# Mutational analysis of a nanobody designed against RNA polymerase subunit Rpo6

Target, DNA-directed RNA polymerase subunit Rpo6: MGPPKLTRFERARIVGARALQIAMGAPILIKPSKIPTNPIDIAIEELKRGVLPITIRRTLPDGVTYQDIPIKWLL

Starting nanobody (VHH): QVQLVESGGGSAQPGGSLRLSCAVSGSTSGILDVGWFRQAPGKQRELVARINGFIPEINYADSVKGRFTISRDNGWNTVYLQSNSLKPEDSAVYYCNVGRFLLRGNLIQDYWGQGTQVTVSS

Predicted complex (target, then binder):
Amino acid sequence: MGPPKLTRFERARIVGARALQIAMGAPILIKPSKIPTNPIDIAIEELKRGVLPITIRRTLPDGVTYQDIPIKWLL
Amino acid sequence: QVQLVESGGGSAQPGGSLRLSCAVSGSTSGILDVGWFRQAPGKQRELVARINGFIPEINYADSVKGRFTISRDNGWNTVYLQSNSLKPEDSAVYYCNVGRFLLRGNLIQDYWGQGTQVTVSS
């Protein structure tokens, strides 16, 4: 159900969620050689590298039925 | 659970204005963003405007820039879409959508309202 890849809006949400985790002190999941220091740019790079253990819930148009999908399946 | 109730839809003349409201209730901890989407008959649902709660970022569709303004009350109790200079192509069902992040399950949730119809006469 739903598109086979993350939508542009889902990607923005994932970046926001991860940036929040990083701002709260979560360990960074990529090895910096020359990464930005702000949580948003770190989260963007982590998403690009497919290392985030985040699940998204996609709710069908009926507003009740949903699927929980690990984001790695939608990269 | 998050519950969303849209209001403020209706009929308008070209050049008119409508103010849409999305009342957000229930478990509001962890809200990442709230957005307005719209879907016209025969078209795919598209983003109109989104306000991010963590990153101070507001995004608009190119088709509404300068005409529509998204805003919120303190906290996430109500999110508004002030829709000015309305055009017939703005006619659609408008949906409120909330992204919420649950830390305990590393889960991003997606909640939709039931929608409110906006009709701009041609």

The site comprised a helical face of the target, running from Arg8 to Met24 and joined by Ile40, and a neighboring strand from Thr55 to Thr59. In the starting design, the binder's CDR1 and CDR2 lay against the helical face, while CDR3 reached both helix and strand. Residues are numbered sequentially along each chain, not by an antibody scheme, and belong to the binder unless assigned to the target.

All structures and outcomes here are computed predictions, with no affinity measurements behind them. Each variant was made from, and compared with, the best design up to that point, called the incumbent.

## Asp33Trp

Asp33 in CDR1, which formed a salt bridge with target Arg13, was replaced by tryptophan. The variant scored far below the starting design and was dropped. It could not be placed reliably on the target. The mutation probably removed a needed countercharge for the arginine, and the indole may also have been too bulky.

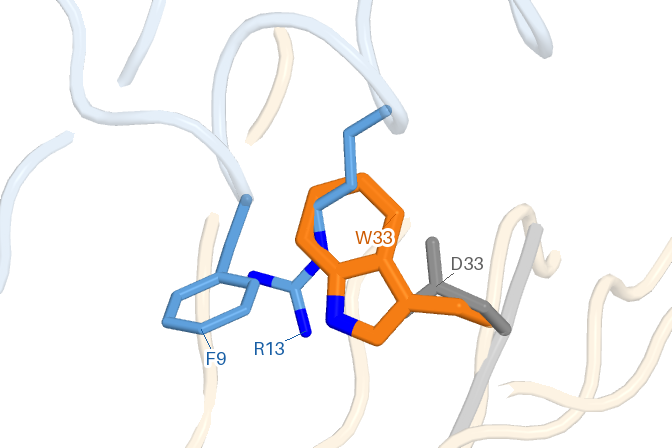
Asp33Trp near target Phe9 and Arg13, with the variant overlaid on the earlier design's pose, the old side chain gray, the new one orange and target residues blue. These views use one predicted model apiece and draw its polar contacts as dashes; the description keeps to bonds found in a majority of the models.

## Leu32Ser and Ile108Trp

Leu32 in CDR1, which lay against target Arg13 and Ala17, became serine, and Ile108 in CDR3 became tryptophan. Ile108 had contacted target Arg13, Ile14, Ala17, Ile54 and Ile56, with backbone hydrogen bonds to target Thr55 and Arg57. The pair ranked far lower and was discarded. The binding geometry was uncertain. Tryptophan may have overfilled the space between helix and strand, or serine may have given up useful nonpolar contact.

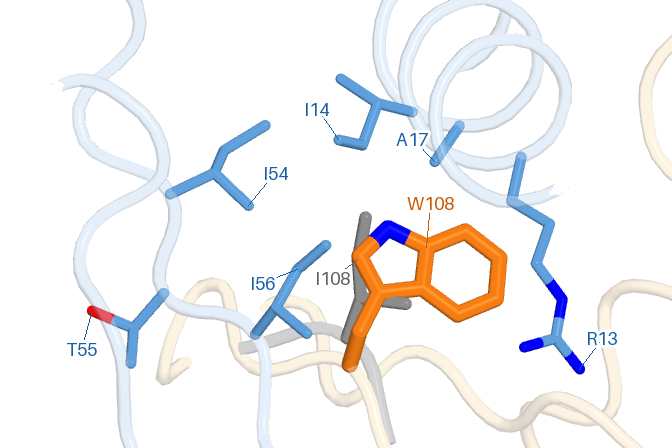
Ile108Trp among target Arg13, Ile14, Ala17, Ile54, Thr55 and Ile56.

## Gly105Arg

Gly105 in CDR3, which had no persistent target contact, was changed to arginine. The result was a predicted gain, and the variant became the incumbent. The new side chain sat near target Arg57, a like charge that would ordinarily repel it, so the contacts did not explain the gain.

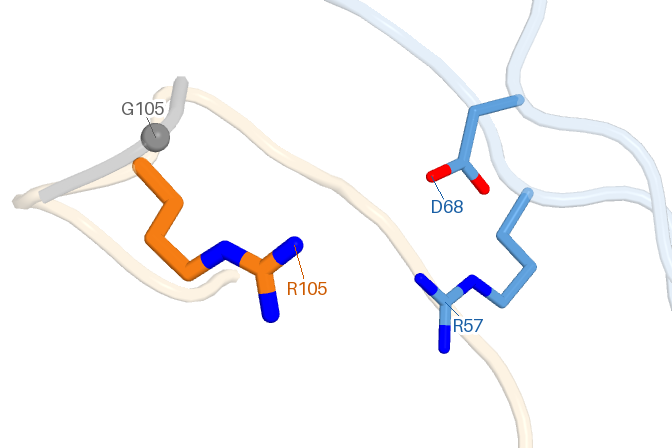
Gly105Arg with target Arg57 and Asp68.

## Ile55Leu and Asn106Ala

Ile55 in CDR2, then touching target Ala12 and Val15, became leucine, and Asn106 in CDR3 became alanine. Asn106 had hydrogen-bonded to target Gln21 and, backbone to backbone, to target Thr55. The modelled interface improved, and both mutations were carried forward.

Leu55 contacted only target Ala12. Ala106 kept the backbone bond but lost the bond to target Gln21, which now met the binder's Leu103. That polar contact thus appeared dispensable, although neither mutation could be credited separately.

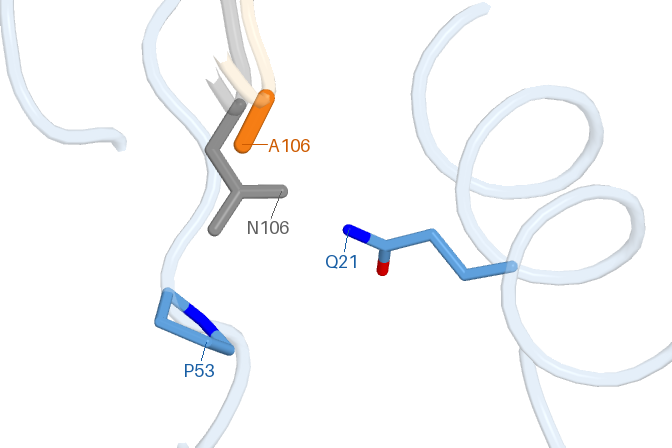
Asn106Ala beside target Gln21 and Pro53.

## Arg50Gly and Phe101Leu

Arg50 in CDR2, resting on target Phe9, became glycine, while Phe101 in CDR3, touching target Ala17, Gln21 and Ile54, became leucine. This variant scored above the incumbent and replaced it.

Gly50 only grazed target Phe9, which gained contact with framework Leu47. Leu101 settled against target Ala17 and Leu20, Asn52 gained a hydrogen bond to the backbone of target Ala12, and Leu55 reached target Val15. Meanwhile, Leu32 lost target Arg13 and Gly16, and Leu107 lost target Ile56. Trimming the large side chains may have let the binder sit differently on the helix, but their individual contributions were unresolved.

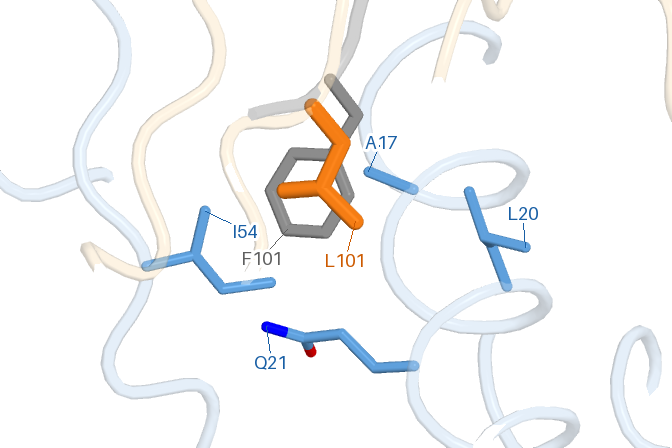
Phe101Leu with target Ala17, Leu20, Gln21 and Ile54.

## Gly99Ser and Ala106Val

In CDR3, Gly99, in marginal contact with target Arg13, became serine, and Ala106, backbone-bonded to target Thr55, became valine. The combination produced a large predicted loss and was not retained.

Ser99 touched and hydrogen-bonded to target Arg13, while Val106 kept the backbone bond and added contact with target Ile54. Other contacts also appeared, including a salt bridge between Glu57 and target Arg8. These additions did not account for the loss, though crowding at either small residue was possible.

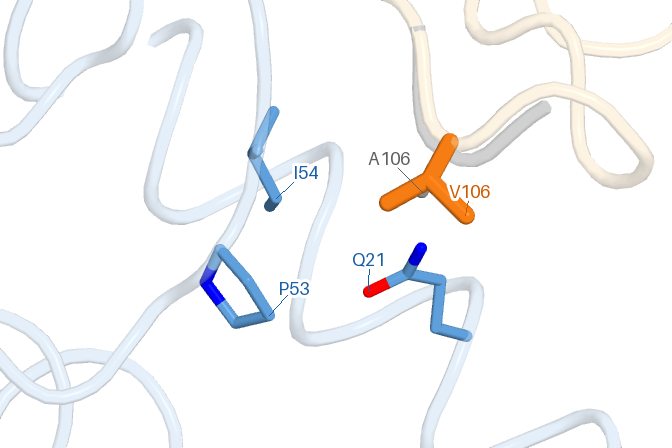
Ala106Val near target Gln21, Pro53 and Ile54.

## Leu55Ile and Leu101Phe

Leu55, against target Ala12 and Val15, and Leu101, against target Ala17 and Leu20, were returned to their starting identities. The variant ranked lower, so both leucines stayed.

Ile55 kept the same partners, Phe101 exchanged target Leu20 for Gln21, and Leu32 regained target Arg13. Losing the nonpolar contact with target Leu20 was a plausible cause, but the paired change did not isolate it.

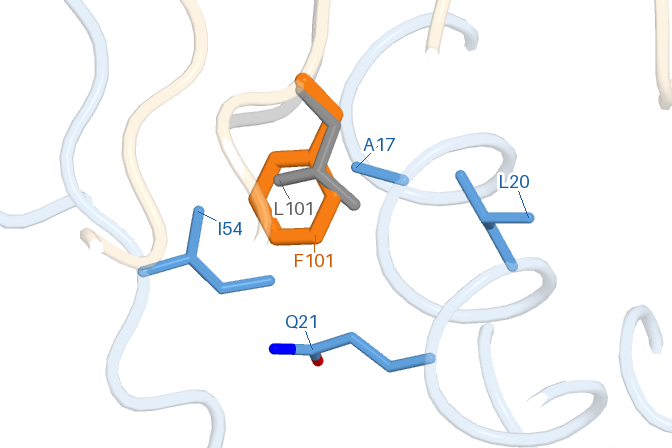
Leu101Phe with target Ala17, Leu20, Gln21 and Ile54.

## Leu103Val

Leu103 in CDR3, which contacted target Gln21 and Met24, was shortened to valine. The predicted ranking was essentially unchanged, and the incumbent stood. Val103 still reached target Met24 but not Gln21, suggesting that the latter contact contributed little.

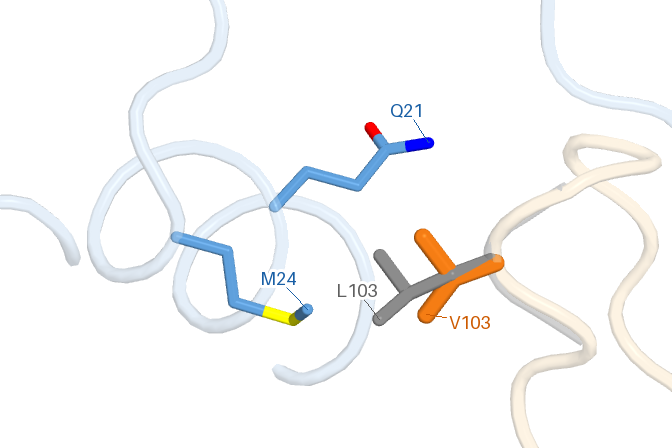
Leu103Val beside target Gln21 and Met24.

## Leu32Asn

Leu32, now touching only target Ala17, was replaced by asparagine. The modelled interface deteriorated sharply, and leucine was kept.

Asn32 retained that contact and hydrogen-bonded to the backbone of target Arg13. Phe54 gained target Ala19, Ala23 and Ile40, whereas Leu101 lost target Leu20. Burying an amide probably cost more in lost hydration than the new bond repaid, consistent with the earlier loss when serine occupied this position.

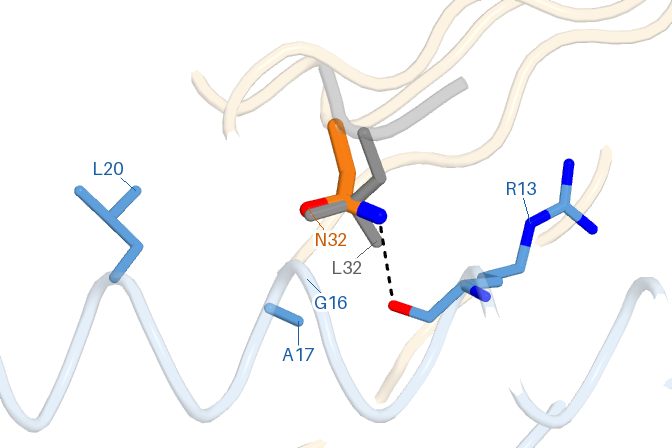
Leu32Asn with target Arg13, Gly16, Ala17 and Leu20.

## Asn52Phe and Leu107Glu

Asn52 in CDR2, hydrogen-bonded to the backbone of target Ala12, became phenylalanine. Leu107 in CDR3, lying along target Thr55 and Arg57, became glutamate. Together they were computed to be strongly unfavorable, and neither was adopted.

Phe52 contacted target Phe9, Ala12 and Arg13 but lacked the hydrogen bond. Glu107 formed a salt bridge with target Arg57, yet also approached the negative charge of target Asp68. The lost bond, the lost nonpolar contact along the strand or charge repulsion could each have contributed.

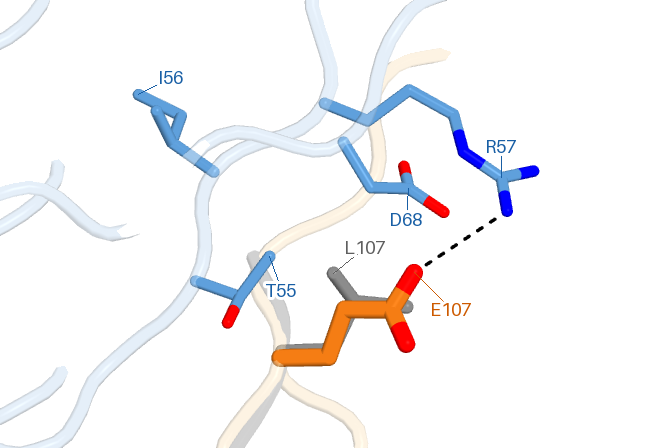
Leu107Glu near target Thr55, Ile56, Arg57 and Asp68.

## Leu101Gly

Leu101, in contact with target Ala17 and Leu20, was reduced to glycine. The variant scored far below the incumbent and was set aside. Gly101 made no lasting target contact, and Ile108 lost target Ile56, although Leu55 gained target Ile40. The mutation probably uncovered a hydrophobic patch on the helix and may have loosened CDR3.

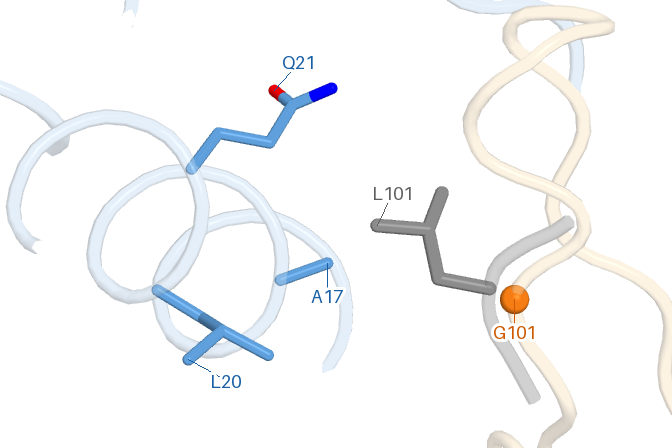
Leu101Gly with target Ala17, Leu20 and Gln21.

## Asn52Met and Val98Trp

Asn52, bonded to the backbone of target Ala12, became methionine, and Val98 in CDR3, which just brushed target Arg13, became tryptophan. A large predicted loss followed, leaving the incumbent in place. No dependable arrangement of the complex emerged. Methionine could not supply the side-chain hydrogen bond, and tryptophan may have disturbed the base of CDR3.

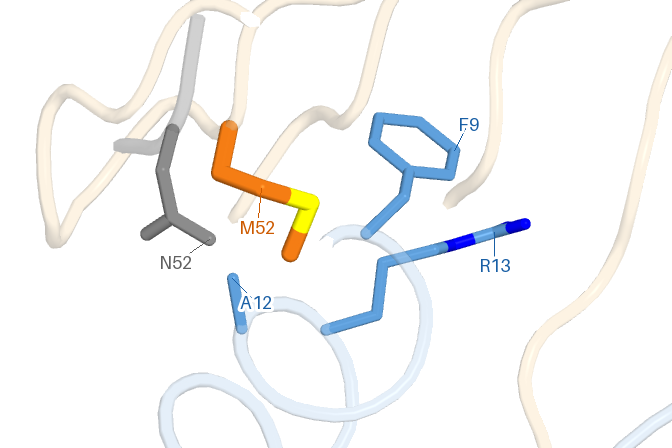
Asn52Met near target Phe9, Ala12 and Arg13.

## Phe54Gly

Phe54 in CDR2, which covered target Gly16 and Leu20, was changed to glycine. The variant ranked far lower and was discarded.

Gly54 made only glancing contact with target Gly16, Ala19, Leu20 and Ile40. Leu55 shifted from target Val15 to Gly16 and Ile40, Pro56 also met target Ile40, and Leu101 lost both its helix contacts. Target glycine leaves a shallow surface that a flat ring can cover, and the neighboring residues apparently could not compensate.

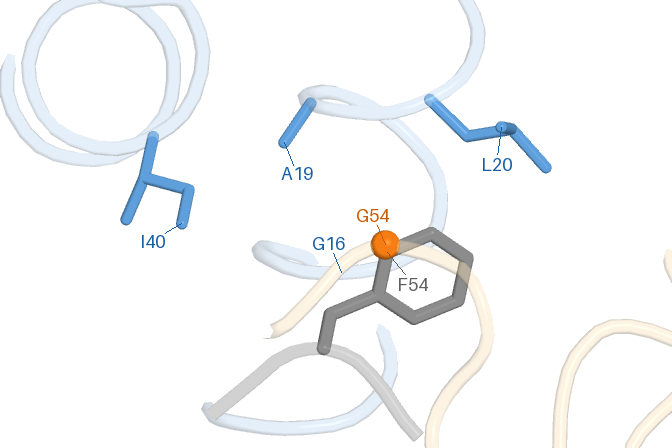
Phe54Gly with target Gly16, Ala19, Leu20 and Ile40.

## Asn52Arg and Leu107Trp

Arginine replaced Asn52, the partner of the target Ala12 backbone, and tryptophan replaced Leu107, which rested on target Thr55 and Arg57. The pair was computed to be highly unfavorable and was not kept. The binder's placement was unresolved. Either residue may have been too large, and Arg52 would have brought positive charge toward target Arg13.

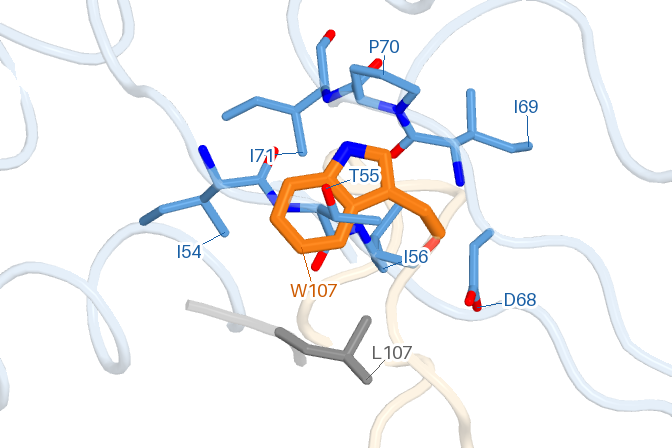
Leu107Trp, with the variant overlaid on the earlier design's pose, near target Ile54, Thr55, Ile56, Asp68, Ile69, Pro70 and Ile71.

## Asn52Thr and Asp110Leu

Asn52, with its bond to target Ala12, became threonine, and Asp110 in CDR3 became leucine. Asp110 had hydrogen-bonded to both the backbone and side chain of target Thr59. The variant scored far below the incumbent, which was retained. The model gave no trustworthy binding mode. Leucine could not make the aspartate's side-chain bonds, and the shorter threonine may not have reached the helix backbone.

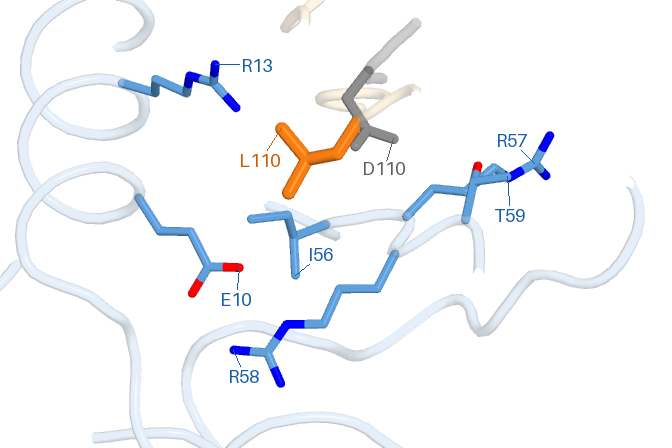
Asp110Leu among target Glu10, Arg13, Ile56, Arg57, Arg58 and Thr59.

## Phe54Met

Phe54, over target Gly16 and Leu20, was replaced by methionine. The modelled interface deteriorated, though less than with glycine, and phenylalanine was kept.

Met54 touched target Gly16, Ala19 and Leu20, and Leu55 gained target Ile40, but Leu101 lost target Leu20 and Leu103 lost target Gln21. A flexible hydrophobic chain seemed to be only a partial substitute for the rigid ring.

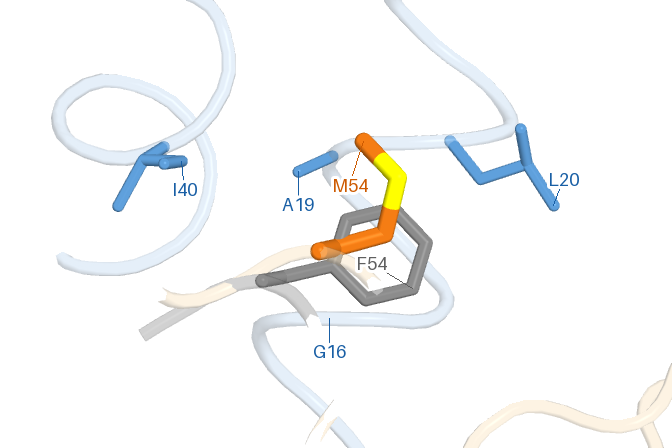
Phe54Met with target Gly16, Ala19, Leu20 and Ile40.

## The resulting design

The best design carried Arg50Gly, Ile55Leu, Phe101Leu, Gly105Arg and Asn106Ala. It ranked far higher than the starting nanobody, and its interface was predicted with confidence.

Final sequence: QVQLVESGGGSAQPGGSLRLSCAVSGSTSGILDVGWFRQAPGKQRELVAGINGFLPEINYADSVKGRFTISRDNGWNTVYLQSNSLKPEDSAVYYCNVGRLLLRRALIQDYWGQGTQVTVSS

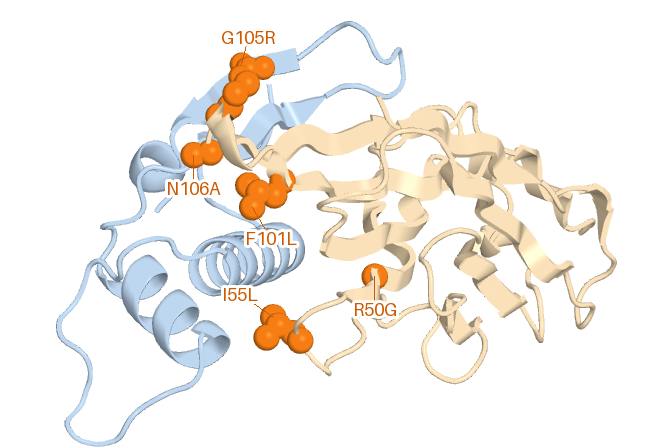
The whole final complex, with the target pale blue, the binder pale orange and side chains that differ from the start as orange spheres.

## What the predictions favor against Rpo6

The predictions favored nonpolar coverage of the target helix. Single mutations supported leucine at 32 against target Ala17, an aromatic ring at 54 over target Gly16 and Leu20, and a hydrophobic side chain at 101, where leucine was retained. Leucine and valine served about equally at 103. Leu55 covered target Ala12 and Val15, and framework Phe37 and Leu47 met target Phe9.

Along the target strand, the favored design used backbone hydrogen bonds from Ala106 and Ile108, with aliphatic side chains at 107 and 108. Its polar anchors included Asp33 and Asn97 at target Arg13, Asn52 at the target Ala12 backbone, and Asp110 at target Thr59. Of these, only Asp33 was tested alone. Every replacement of Asn52 accompanied a large predicted loss, but always alongside another mutation. Arginine was favored over glycine at 105 for reasons that remained unclear.

The predictions argued against polar residues at 32, glycine at 54 or 101, and loss of the aspartate at 33. Every variant that introduced tryptophan also ranked far lower. An added hydrogen bond or salt bridge did not ensure a predicted gain, particularly where it came at the expense of a well-fitted hydrophobic side chain.